Changes to an antibody Fv modelled against a DUF6878 protein

The target, a DUF6878 domain-containing protein from Sphingomonadaceae: MSDTATAAPPAAGSAFDACKQAFFPILAAHGIARVTIGYNGEGDEGQVNDVAAFDDAGDQVDLPAVDCERHQLGFDGTIASDVTDLASALDSFATEALCALYMGWEDNAGSCGELEILTAPRTVTLTHNWRIETFDTTVSEL

The starting antibody Fv: VH: DVQLQESGPGLVKPSQSLSLTCSVTGYSITEGFFWNWIRQFPGNKLEWMGYINLEGIINYNPSLKNRVSITRDTSKNQFFLKLNSVTAEDTARYYCTRSYYYFNYWGQGTLVTVSA VL: DIVMTQSQKFMSTSVGDRVSITCKASQNIKTKLAWYQQKPGQSPKLLIYSASNRFTGVPDRFTGSGSGTDFTLTINNMKSEDLADYFCQQAYGRTHTFGAGTKLELK

Modelled complex:
């Protein structure tokens, strides 16, 4: 089945912090109270493609078609920045969080989970499930 | 200017624990990356021992899981290795490293000898 | 555990030669492989990542190739400063393992 892990938001001054500083005001300005981003990786393949947005009444709404700054941590520790659409920025944020927190999330048996963004408290939570193989052992004497 | 430096006792008696400190300058251990311990035995064989990442998530080499612990002190920008129940086979040069899949920053390494 | 095998522990070579060092993984690791150089008294230094990408500052004479289970580090026009130990390392899944190393020596 799976092995579930939950992580706190990254520390201030990180690429994650820069991304949060970019997308939270946009989410607030467009009345989006909650975003969920689902992922599933196995068989050495992975997808981050289940983005859903919700208003403060809990109804699902479309993400606005607006620009958002995107910030990515480079191999050398520098932050690369550009501008893309909000949906792509959120997708990149989730992908980068997975790679930074749960190396190998798509390899072998893989993992699945959900990143949850709450606009008012400005919180991001990643619920991560590693798939593990277990055995239901039976012993017989012949 | 990222620098990693190992410190700790160079001699440890069998059955005791070895404890090492990695002091990091030029980058915060909570801002990114994986912070690892790797050891190199006489004869040059390298063994990854485990990491602690930016959020404090830990992963150990399964062969060491019951003896190794990795912790950190974020206020001092340090992370630590503890290896329990050591034997002469744990004699090695111990490195701390930073990675994101591949190890591109290494400390100088510190030699730890396990001897009566 | 993914076992990384470098079948030649020592290789004799001459300045100017083309040298190929091999590394075999016990399972498919795609291109998640790195090569390291270690000179006496120094820490390992990253040469190649993701099987074929040269790390910053690495001379063009170093090339990496392969995917799946069979990987090669090639040094074209071997120089005396290239005499060192060379290690492969897999970055597949949740753990890391290294090959036992290949030492280049002068003929």
């Amino acid at each position: 089945m799976s092995d579930t892990a939950t992580a706190a938001p990254p520390a201030a001054g990180s690429a994650f912090d820069a991304c949060k500083q970019a997308f939270f005001p946009i989410l607030a300005a467009h009345g989006i109270a909650r975003v969920t981003i689902g992922y599933n990786g196995e068989g050495d393949e992975g997808q981050v493609n289940d983005v859903a947005a919700f208003d403060d009444a809990g109804d699902q709404v479309d993400l606005p078609a607006v620009d958002c700054e995107r910030h990515q941590l480079g191999f050398d520790g520098t932050i690369a920045s550009d501008v893309t659409d909000l949906a792509s920025a959120l997708d990149s944020f989730a992908t980068e969080a997975l790679c930074a927190l749960y190396m190998g999330w798509e390899d072998n048996a893989g993992s699945c989970g959900e990143l949850e963004i709450l606009t008012a408290p400005r919180t991001v939570t990643l619920t991560h499930n590693w798939r593990i193989e277990t055995f239901d052992t039976t012993v017989s004497e012949l | 200017d990222v620098q990693l430096q190992e410190s700790g006792p160079g001699l440890v008696k069998p059955s005791q624990s070895l404890s090492l400190t990695c002091s990091v300058t030029g980058y915060s251990i909570t801002e990114g990356f994986f912070w690892n311990w790797i050891r190199q035995f006489p004869g040059n064989k390298l063994e990854w021992m485990g990491y602690i990442n930016l959020e404090g998530i830990i992963n150990y080499n399964p062969s060491l899981k019951n003896r190794v612990s990795i912790t950190r002190d974020t206020s001092k920008n340090q992370f630590f290795l503890k290896l329990n129940s050591v034997t002469a086979e744990d004699t090695a040069r111990y490195y701390c490293t930073r990675s994101y899949y591949y190890f591109n920053y290494w400390g100088q390494g510190t030699l730890v000898t396990v001897s009566a | 555990d993914i076992v990384m095998t470098q079948s030649q522990k020592f290789m004799s070579t001459s300045v100017g030669d083309r040298v190929s060092i091999t590394c075999k993984a016990s399972q498919n690791i795609k291109t998640k492989l790195a090569w390291y150089q270690q000179k006496p008294g120094q820490s390992p230094k990253l040469l190649i990542y993701s099987a074929s990408n040269r790390f910053t500052g690495v001379p063009d004479r170093f090339t990496g190739s392969g995917s799946g289970t069979d990987f090669t580090l090639t040094i074209n026009n071997m120089k005396s400063e290239d005499l060192a130990d060379y290690f492969c390392q897999q970055a597949y899944g949740r753990t890391h393992t290294f090959g036992a190393g290949t030492k280049l020596e002068l003929k």

Residues are numbered sequentially along each chain, not by an antibody scheme. All structures here were computed, and each change in binding reflects how a structure prediction model rated the interface, not a measurement.

The site centred on a target helix ending in C99, A100 and L101, and the loop that followed it from Y102 to N108. The heavy chain covered the helix end and target L73 to G77. The light chain met target F75, W130 and the acidic D44, E106 and D107. Each design was made from the best one so far, called the parent.

The first design combined heavy G32S, F33W and Y101F with light Y92L. Heavy G32 had grazed target L73, heavy F33 had rested on target L73, F75 and G77, and heavy Y101 on target M103. Light Y92 had lain against target D44, D107 and N108, with hydrogen bonds to D44 and the N108 backbone. The design was predicted to bind more weakly. No reliable pose emerged, and no single change could be blamed.

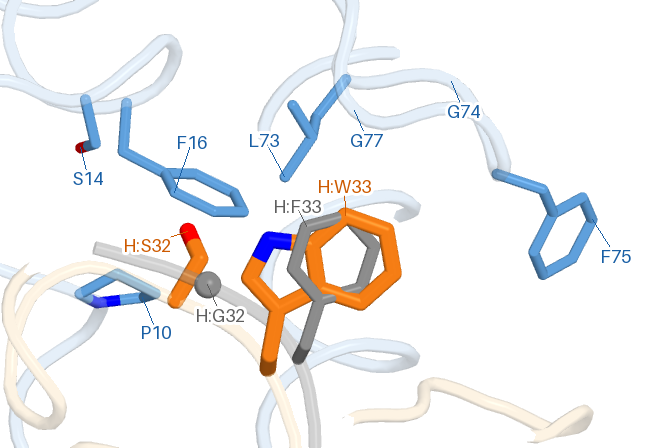
Heavy F33W and G32S near target L73, F75 and G77, with old side chains in gray, new ones in orange and target residues in blue. In every panel, a dashed line is a polar contact in that particular model; a bond that most other predictions lack is treated as absent in the text.

Next came heavy Y27V, Y51I and Y100V with light R94W. Heavy Y27 and Y51 had brushed target L73 and M103 respectively, heavy Y100 had sat on target C99 and A100, and light R94 on target W130. This design was predicted to bind much more weakly. Its placement was too uncertain for contacts to explain why.

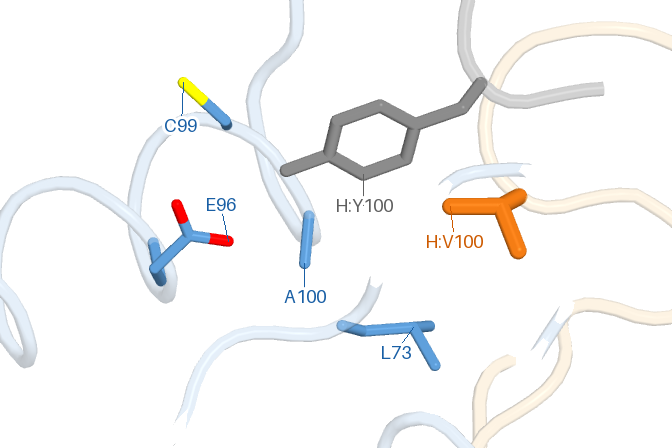
Heavy Y100V near target L73, E96, C99 and A100.

Heavy F34Y added a hydroxyl to a ring that lay against target A100 and M103. The design was predicted to bind more tightly and became the parent. The tyrosine kept those contacts and came within hydrogen-bonding reach of the target backbone from C99 through M103. The end of a helix exposes backbone carbonyls that lack their usual partners, so the hydroxyl probably satisfied some of them.

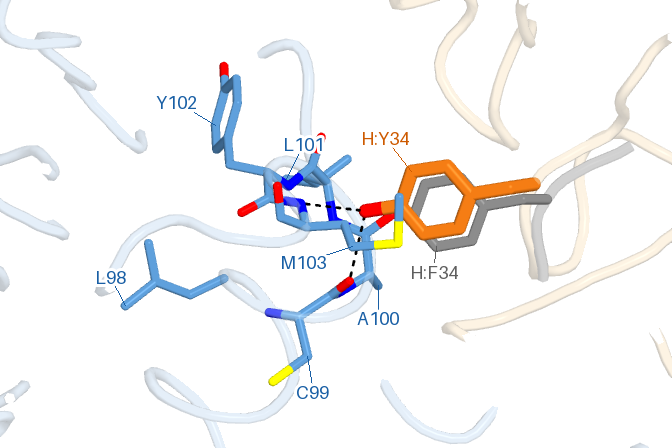
Heavy F34Y beside target L98 through M103.

Heavy F33I and Y100F were then tried together. Heavy F33 still covered target L73, F75 and G77, while heavy Y100 touched target A100. Much weaker binding was predicted, with no dependable pose. The pair removed one ring and one hydroxyl, and their effects could not be separated.

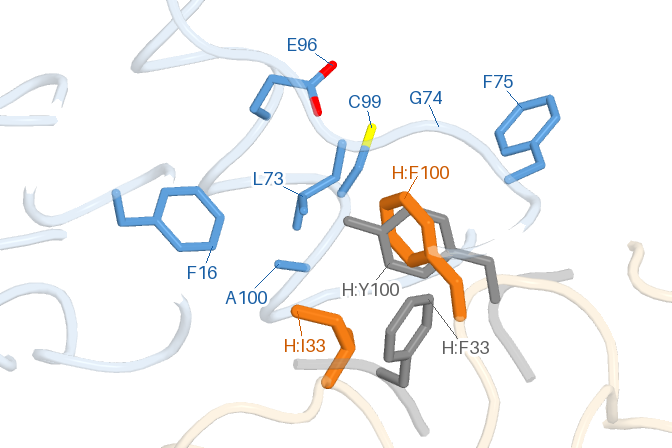
Heavy Y100F and F33I near target L73, F75, C99 and A100.

Heavy F33G, on its own, removed the side chain from that same patch of target L73, F75 and G77. The design was predicted to bind more weakly. Glycine made no consistent contact, and light F55 also lost its contact with target F75. The ring had probably buried this nonpolar surface and helped position its neighbours.

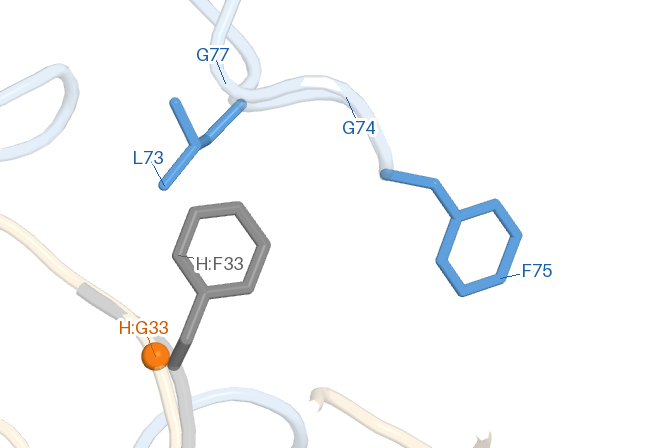
Heavy F33G near target L73, G74, F75 and G77.

Another design joined heavy E31Y, N53D and Y101W with light G93I. Heavy E31 had skimmed target A12 and S14, heavy N53 had hydrogen-bonded to the target L101 backbone, and heavy Y101 had leaned on target M103. The backbone of light G93 had bonded to target D107. The prediction was for much weaker binding, and the pose was unresolved. Aspartate cannot donate a hydrogen bond as asparagine does, and the larger side chains may have crowded the site, but neither idea was tested alone.

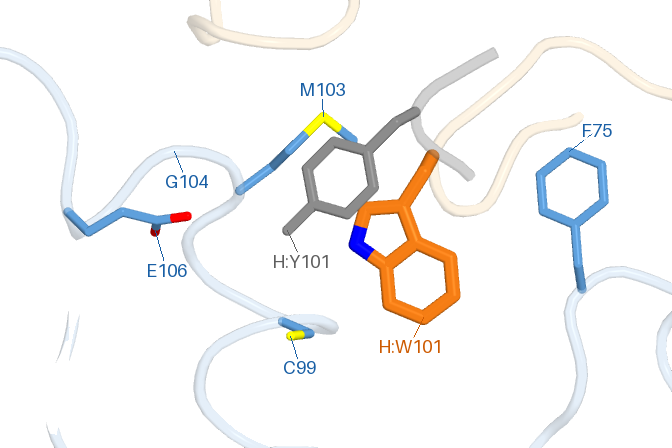
Heavy Y101W near target C99, M103, G104 and E106.

Heavy F33L, Y34G and N53D were paired with light Y92F. The old residues had respectively covered the target L73 patch, gripped the helix end, bonded to the target L101 backbone, and met target D44, D107 and N108. This design was predicted to bind far more weakly. The model could not place it with confidence, plausibly because so many hydrogen-bonding groups vanished at once.

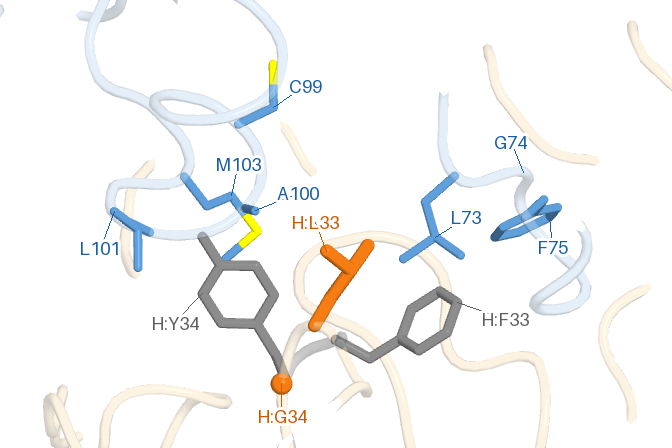
Heavy Y34G and F33L, overlaid on the earlier design's pose, near target L73, F75, A100 and M103.

Heavy G32A and Y101G followed, changing a glycine that grazed target L73 and a tyrosine that pressed on target M103. The pair was predicted to bind more tightly, and both changes were carried forward. Heavy A32 and G101 only brushed those same partners. Heavy Y100 now reached target M103, while light H96 lost it. Removing the ring may have let the heavy CDR3 loop settle around the methionine, though the alanine could also have contributed.

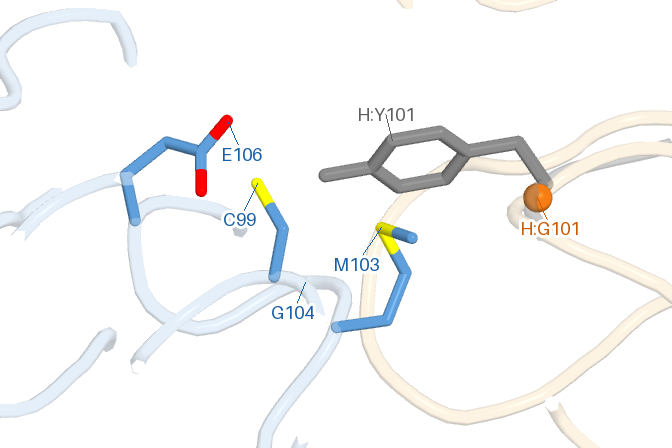
Heavy Y101G near target C99, M103, G104 and E106.

The next design carried heavy E55K and Y102F with light L33F and Y92K. Heavy E55 had touched target L101, and light Y92 had lain on target D107 and N108, bonding to the latter's backbone. The other two had made no regular contact. Tighter binding was predicted, so this became the parent. Light K92 formed a salt bridge with target D44 and stayed against D107, although light Q27 lost a hydrogen bond to target N108. Heavy K55 still touched target L101, and both phenylalanines remained clear of the target. Added positive charge plausibly suited this acidic protein, but the credit belonged to the set.

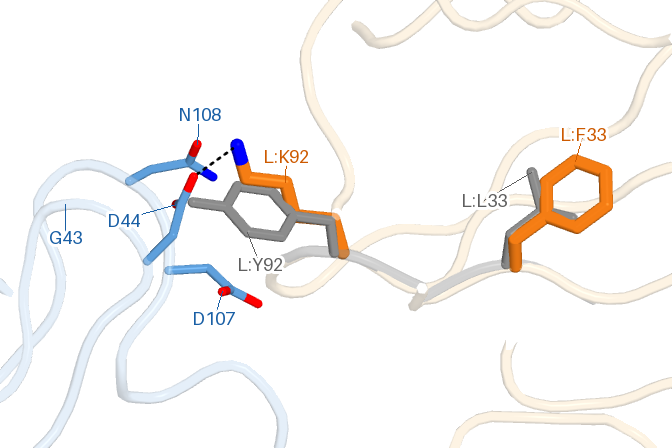
Light Y92K and L33F near target D44, D107 and N108.

Light F55H altered a ring resting on target F75. The design was predicted to bind about as tightly as the parent, which was retained. Histidine kept the contact, though heavy R98 lost a hydrogen bond to the target F75 backbone. A smaller, more polar ring apparently sufficed.

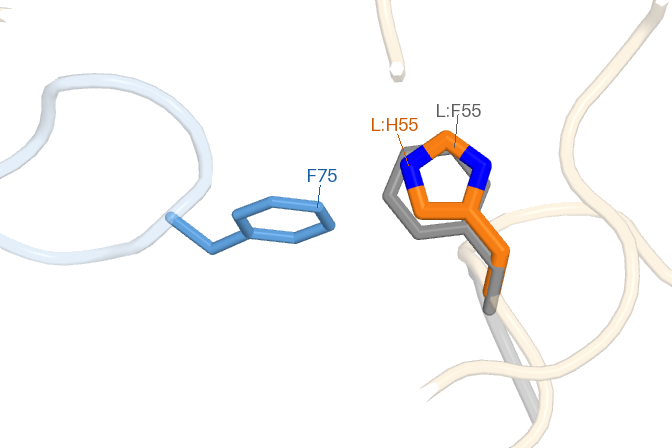
Light F55H beside target F75.

Heavy F33G and Y100W were combined with light K30W and F55Y. Heavy F33 had covered its usual patch, and heavy Y100 had spanned target F75, C99, A100 and M103. Light K30 had touched target D44 and bonded to its backbone, while light F55 had met target F75. This combination was predicted to bind much more weakly. Heavy W100 added target L73 to its contacts, light W30 bonded to target D44, and light Y55 stayed on target F75. However, heavy G33 lost its patch, heavy Y34 lost target L101, and heavy N104 lost its bond to the target F75 backbone. Since F33G had hurt alone, it probably explained part of the drop.

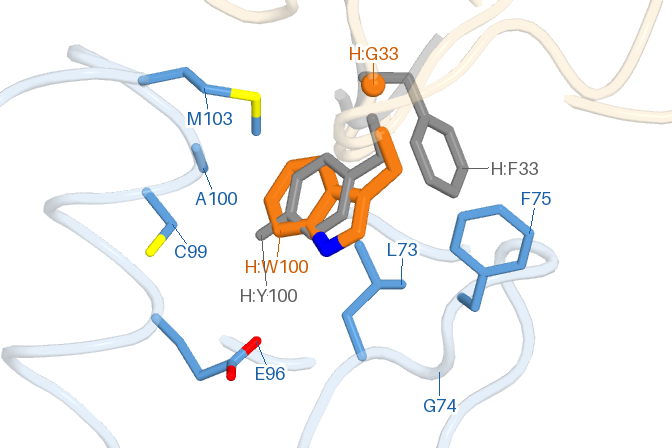
Heavy Y100W and F33G near target L73, F75, C99, A100 and M103.

Light R94V shortened the side chain lying against target W130. Weaker binding was predicted. Valine still touched the tryptophan, so the contacts alone did not explain the loss. Arginine may have offered a cation–π interaction with the ring, or simply a helpful charge.

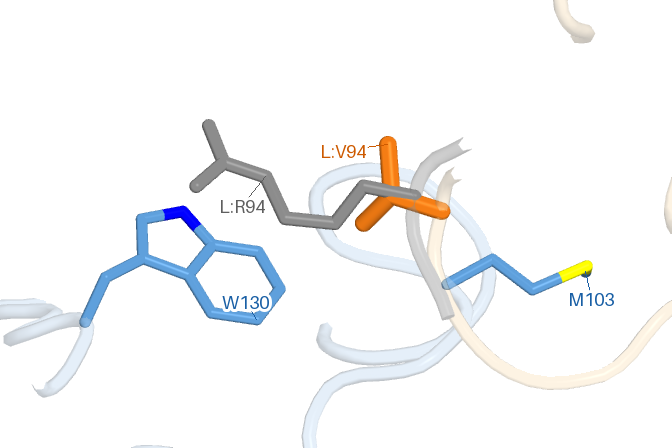
Light R94V near target W130 and M103.

Heavy L54I, G101L and N104I then came with light K92R. Heavy L54 had touched target A100, heavy G101 had brushed target M103, and heavy N104 had lain on target F75 and bonded to its backbone. Light K92 had paired with target D44 and touched D107. The design was predicted to bind far more weakly. Heavy I54, L101 and I104 met target L101, M103 and F75 respectively, and light R92 kept the salt bridge while bonding to target N108. Other contacts came and went, with both heavy-chain bonds to the target F75 backbone lost. Restoring bulk at heavy 101 may have disturbed the loop, but the cause was not isolated.

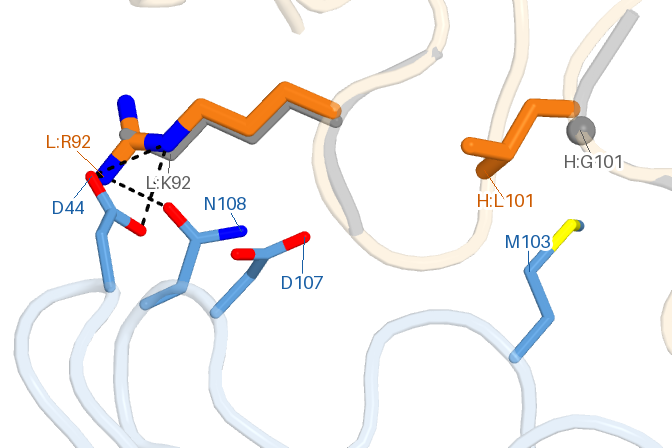
Light K92R and heavy G101L near target D44, M103, D107 and N108.

Heavy Y34L replaced the tyrosine that bonded to the target backbone from C99 to M103 and lay against A100, L101 and M103. Binding was predicted to be much weaker. Leucine kept only target M103 and made none of the hydrogen bonds. Together with F34Y, this suggested that the site rewarded a ring that could deliver a hydroxyl to the helix end.

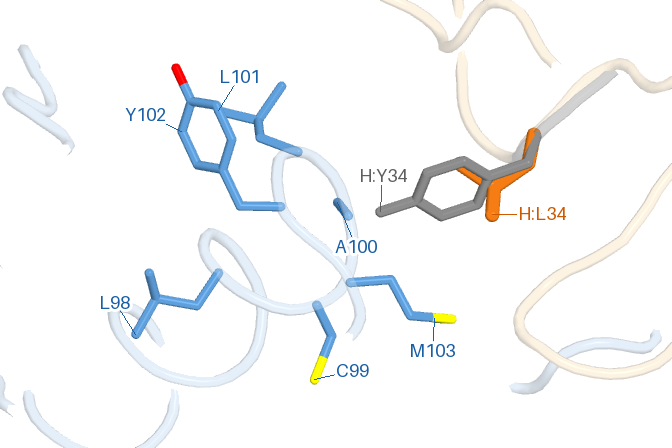
Heavy Y34L beside target L98 through M103.

Light N28E changed a residue that only skirted target D44. Predicted binding was essentially unchanged, and the parent stayed. Glutamate remained just as peripheral, probably too far out for its charge to matter.

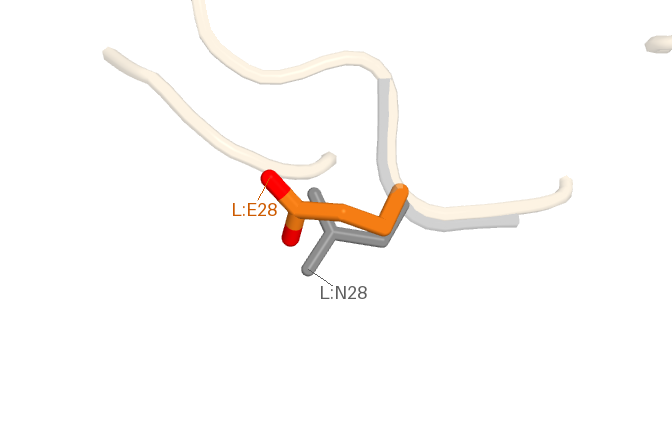
Light N28E, with no target residue close enough to be drawn.

A further design combined heavy Y27F, E31Y and Y100N with light Y49P. Heavy Y27 had grazed target L73, and heavy E31 target G13 and S14. Heavy Y100 had spanned target F75, C99, A100 and M103, and light Y49 had touched target F75. It was predicted to bind about as well as the parent and was not adopted. Heavy N100 kept only target F75, light P49 lost contact, and heavy Y34 lost target L101. Meanwhile heavy Y31, L54 and F102 gained target A12, L101 and F75 respectively. Gains may have offset losses, and a ring at heavy 100 appeared dispensable in this setting.

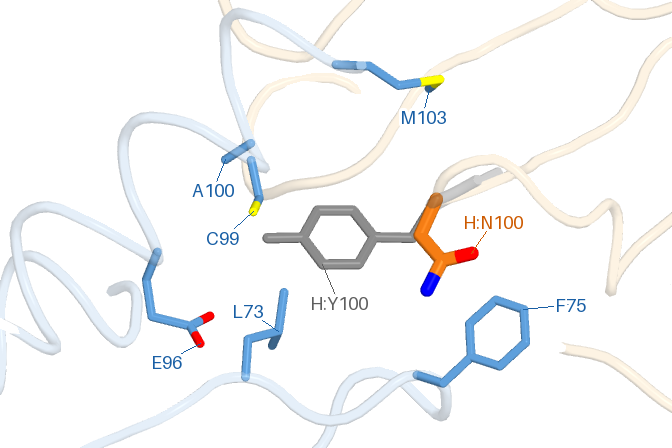
Heavy Y100N near target L73, F75, C99, A100 and M103.

Heavy N104D put a charge on the residue that lay against target F75 and bonded to its backbone. This design was predicted to bind more tightly and replaced the parent. The aspartate only brushed target D76 and G77. Heavy F33 and R98 lost their contacts with target F75, while heavy F102 gained one, and light Y49 reached target D76. The surrounding residues seemed to have rearranged, but the contacts did not clearly explain the gain.

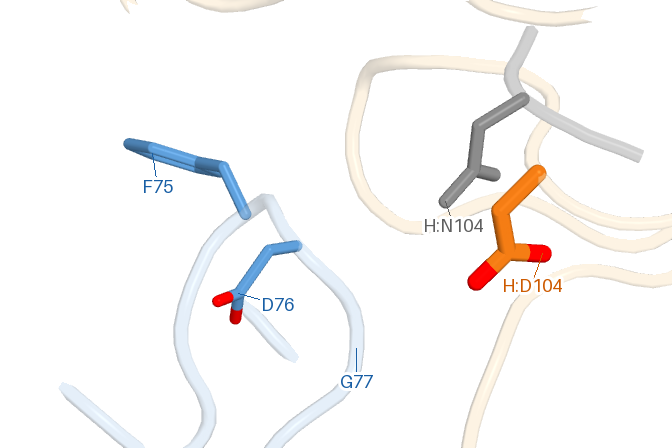
Heavy N104D near target F75, D76 and G77.

That design was the best overall, predicted to bind far more tightly than the start, with a confidently modelled interface. It carried heavy G32A, F34Y, E55K, Y101G, Y102F and N104D, and light L33F and Y92K.

Its sequence: VH: DVQLQESGPGLVKPSQSLSLTCSVTGYSITEAFYWNWIRQFPGNKLEWMGYINLKGIINYNPSLKNRVSITRDTSKNQFFLKLNSVTAEDTARYYCTRSYGFFDYWGQGTLVTVSA VL: DIVMTQSQKFMSTSVGDRVSITCKASQNIKTKFAWYQQKPGQSPKLLIYSASNRFTGVPDRFTGSGSGTDFTLTINNMKSEDLADYFCQQAKGRTHTFGAGTKLELK

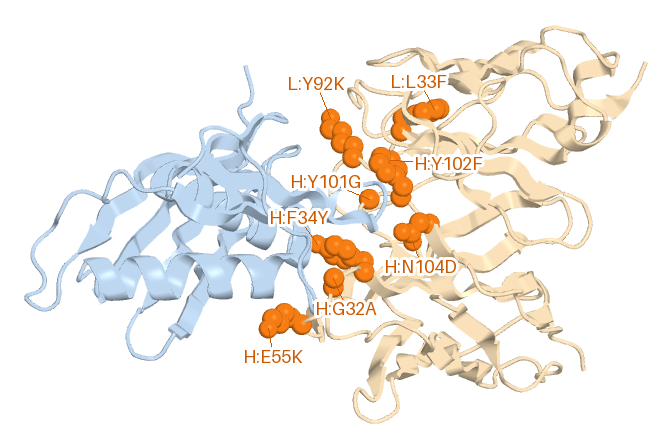
The final complex, with the target in pale blue, the antibody in pale orange and side chains that differ from the start as orange spheres.

For this target, the predictions favored tyrosine at heavy 34 to bond with the helix end, phenylalanine at heavy 33 over target L73 and G77, and arginine at light 94 against target W130. Aspartate was preferred at heavy 104, for unclear reasons. Evidence from combined changes pointed to glycine at heavy 101 beside target M103 and lysine at light 92 facing target D44. Heavy N53, bonding to the target L101 backbone, and light K32, pairing with target E106 and D107, also carried the modelled interface, though neither was tested alone. Light 28 and 55 tolerated the single changes tried. The predictions argued against removing the ring at heavy 33, putting leucine at heavy 34 or valine at light 94 and, less certainly, adding bulk at heavy 101 or an acid at heavy 53.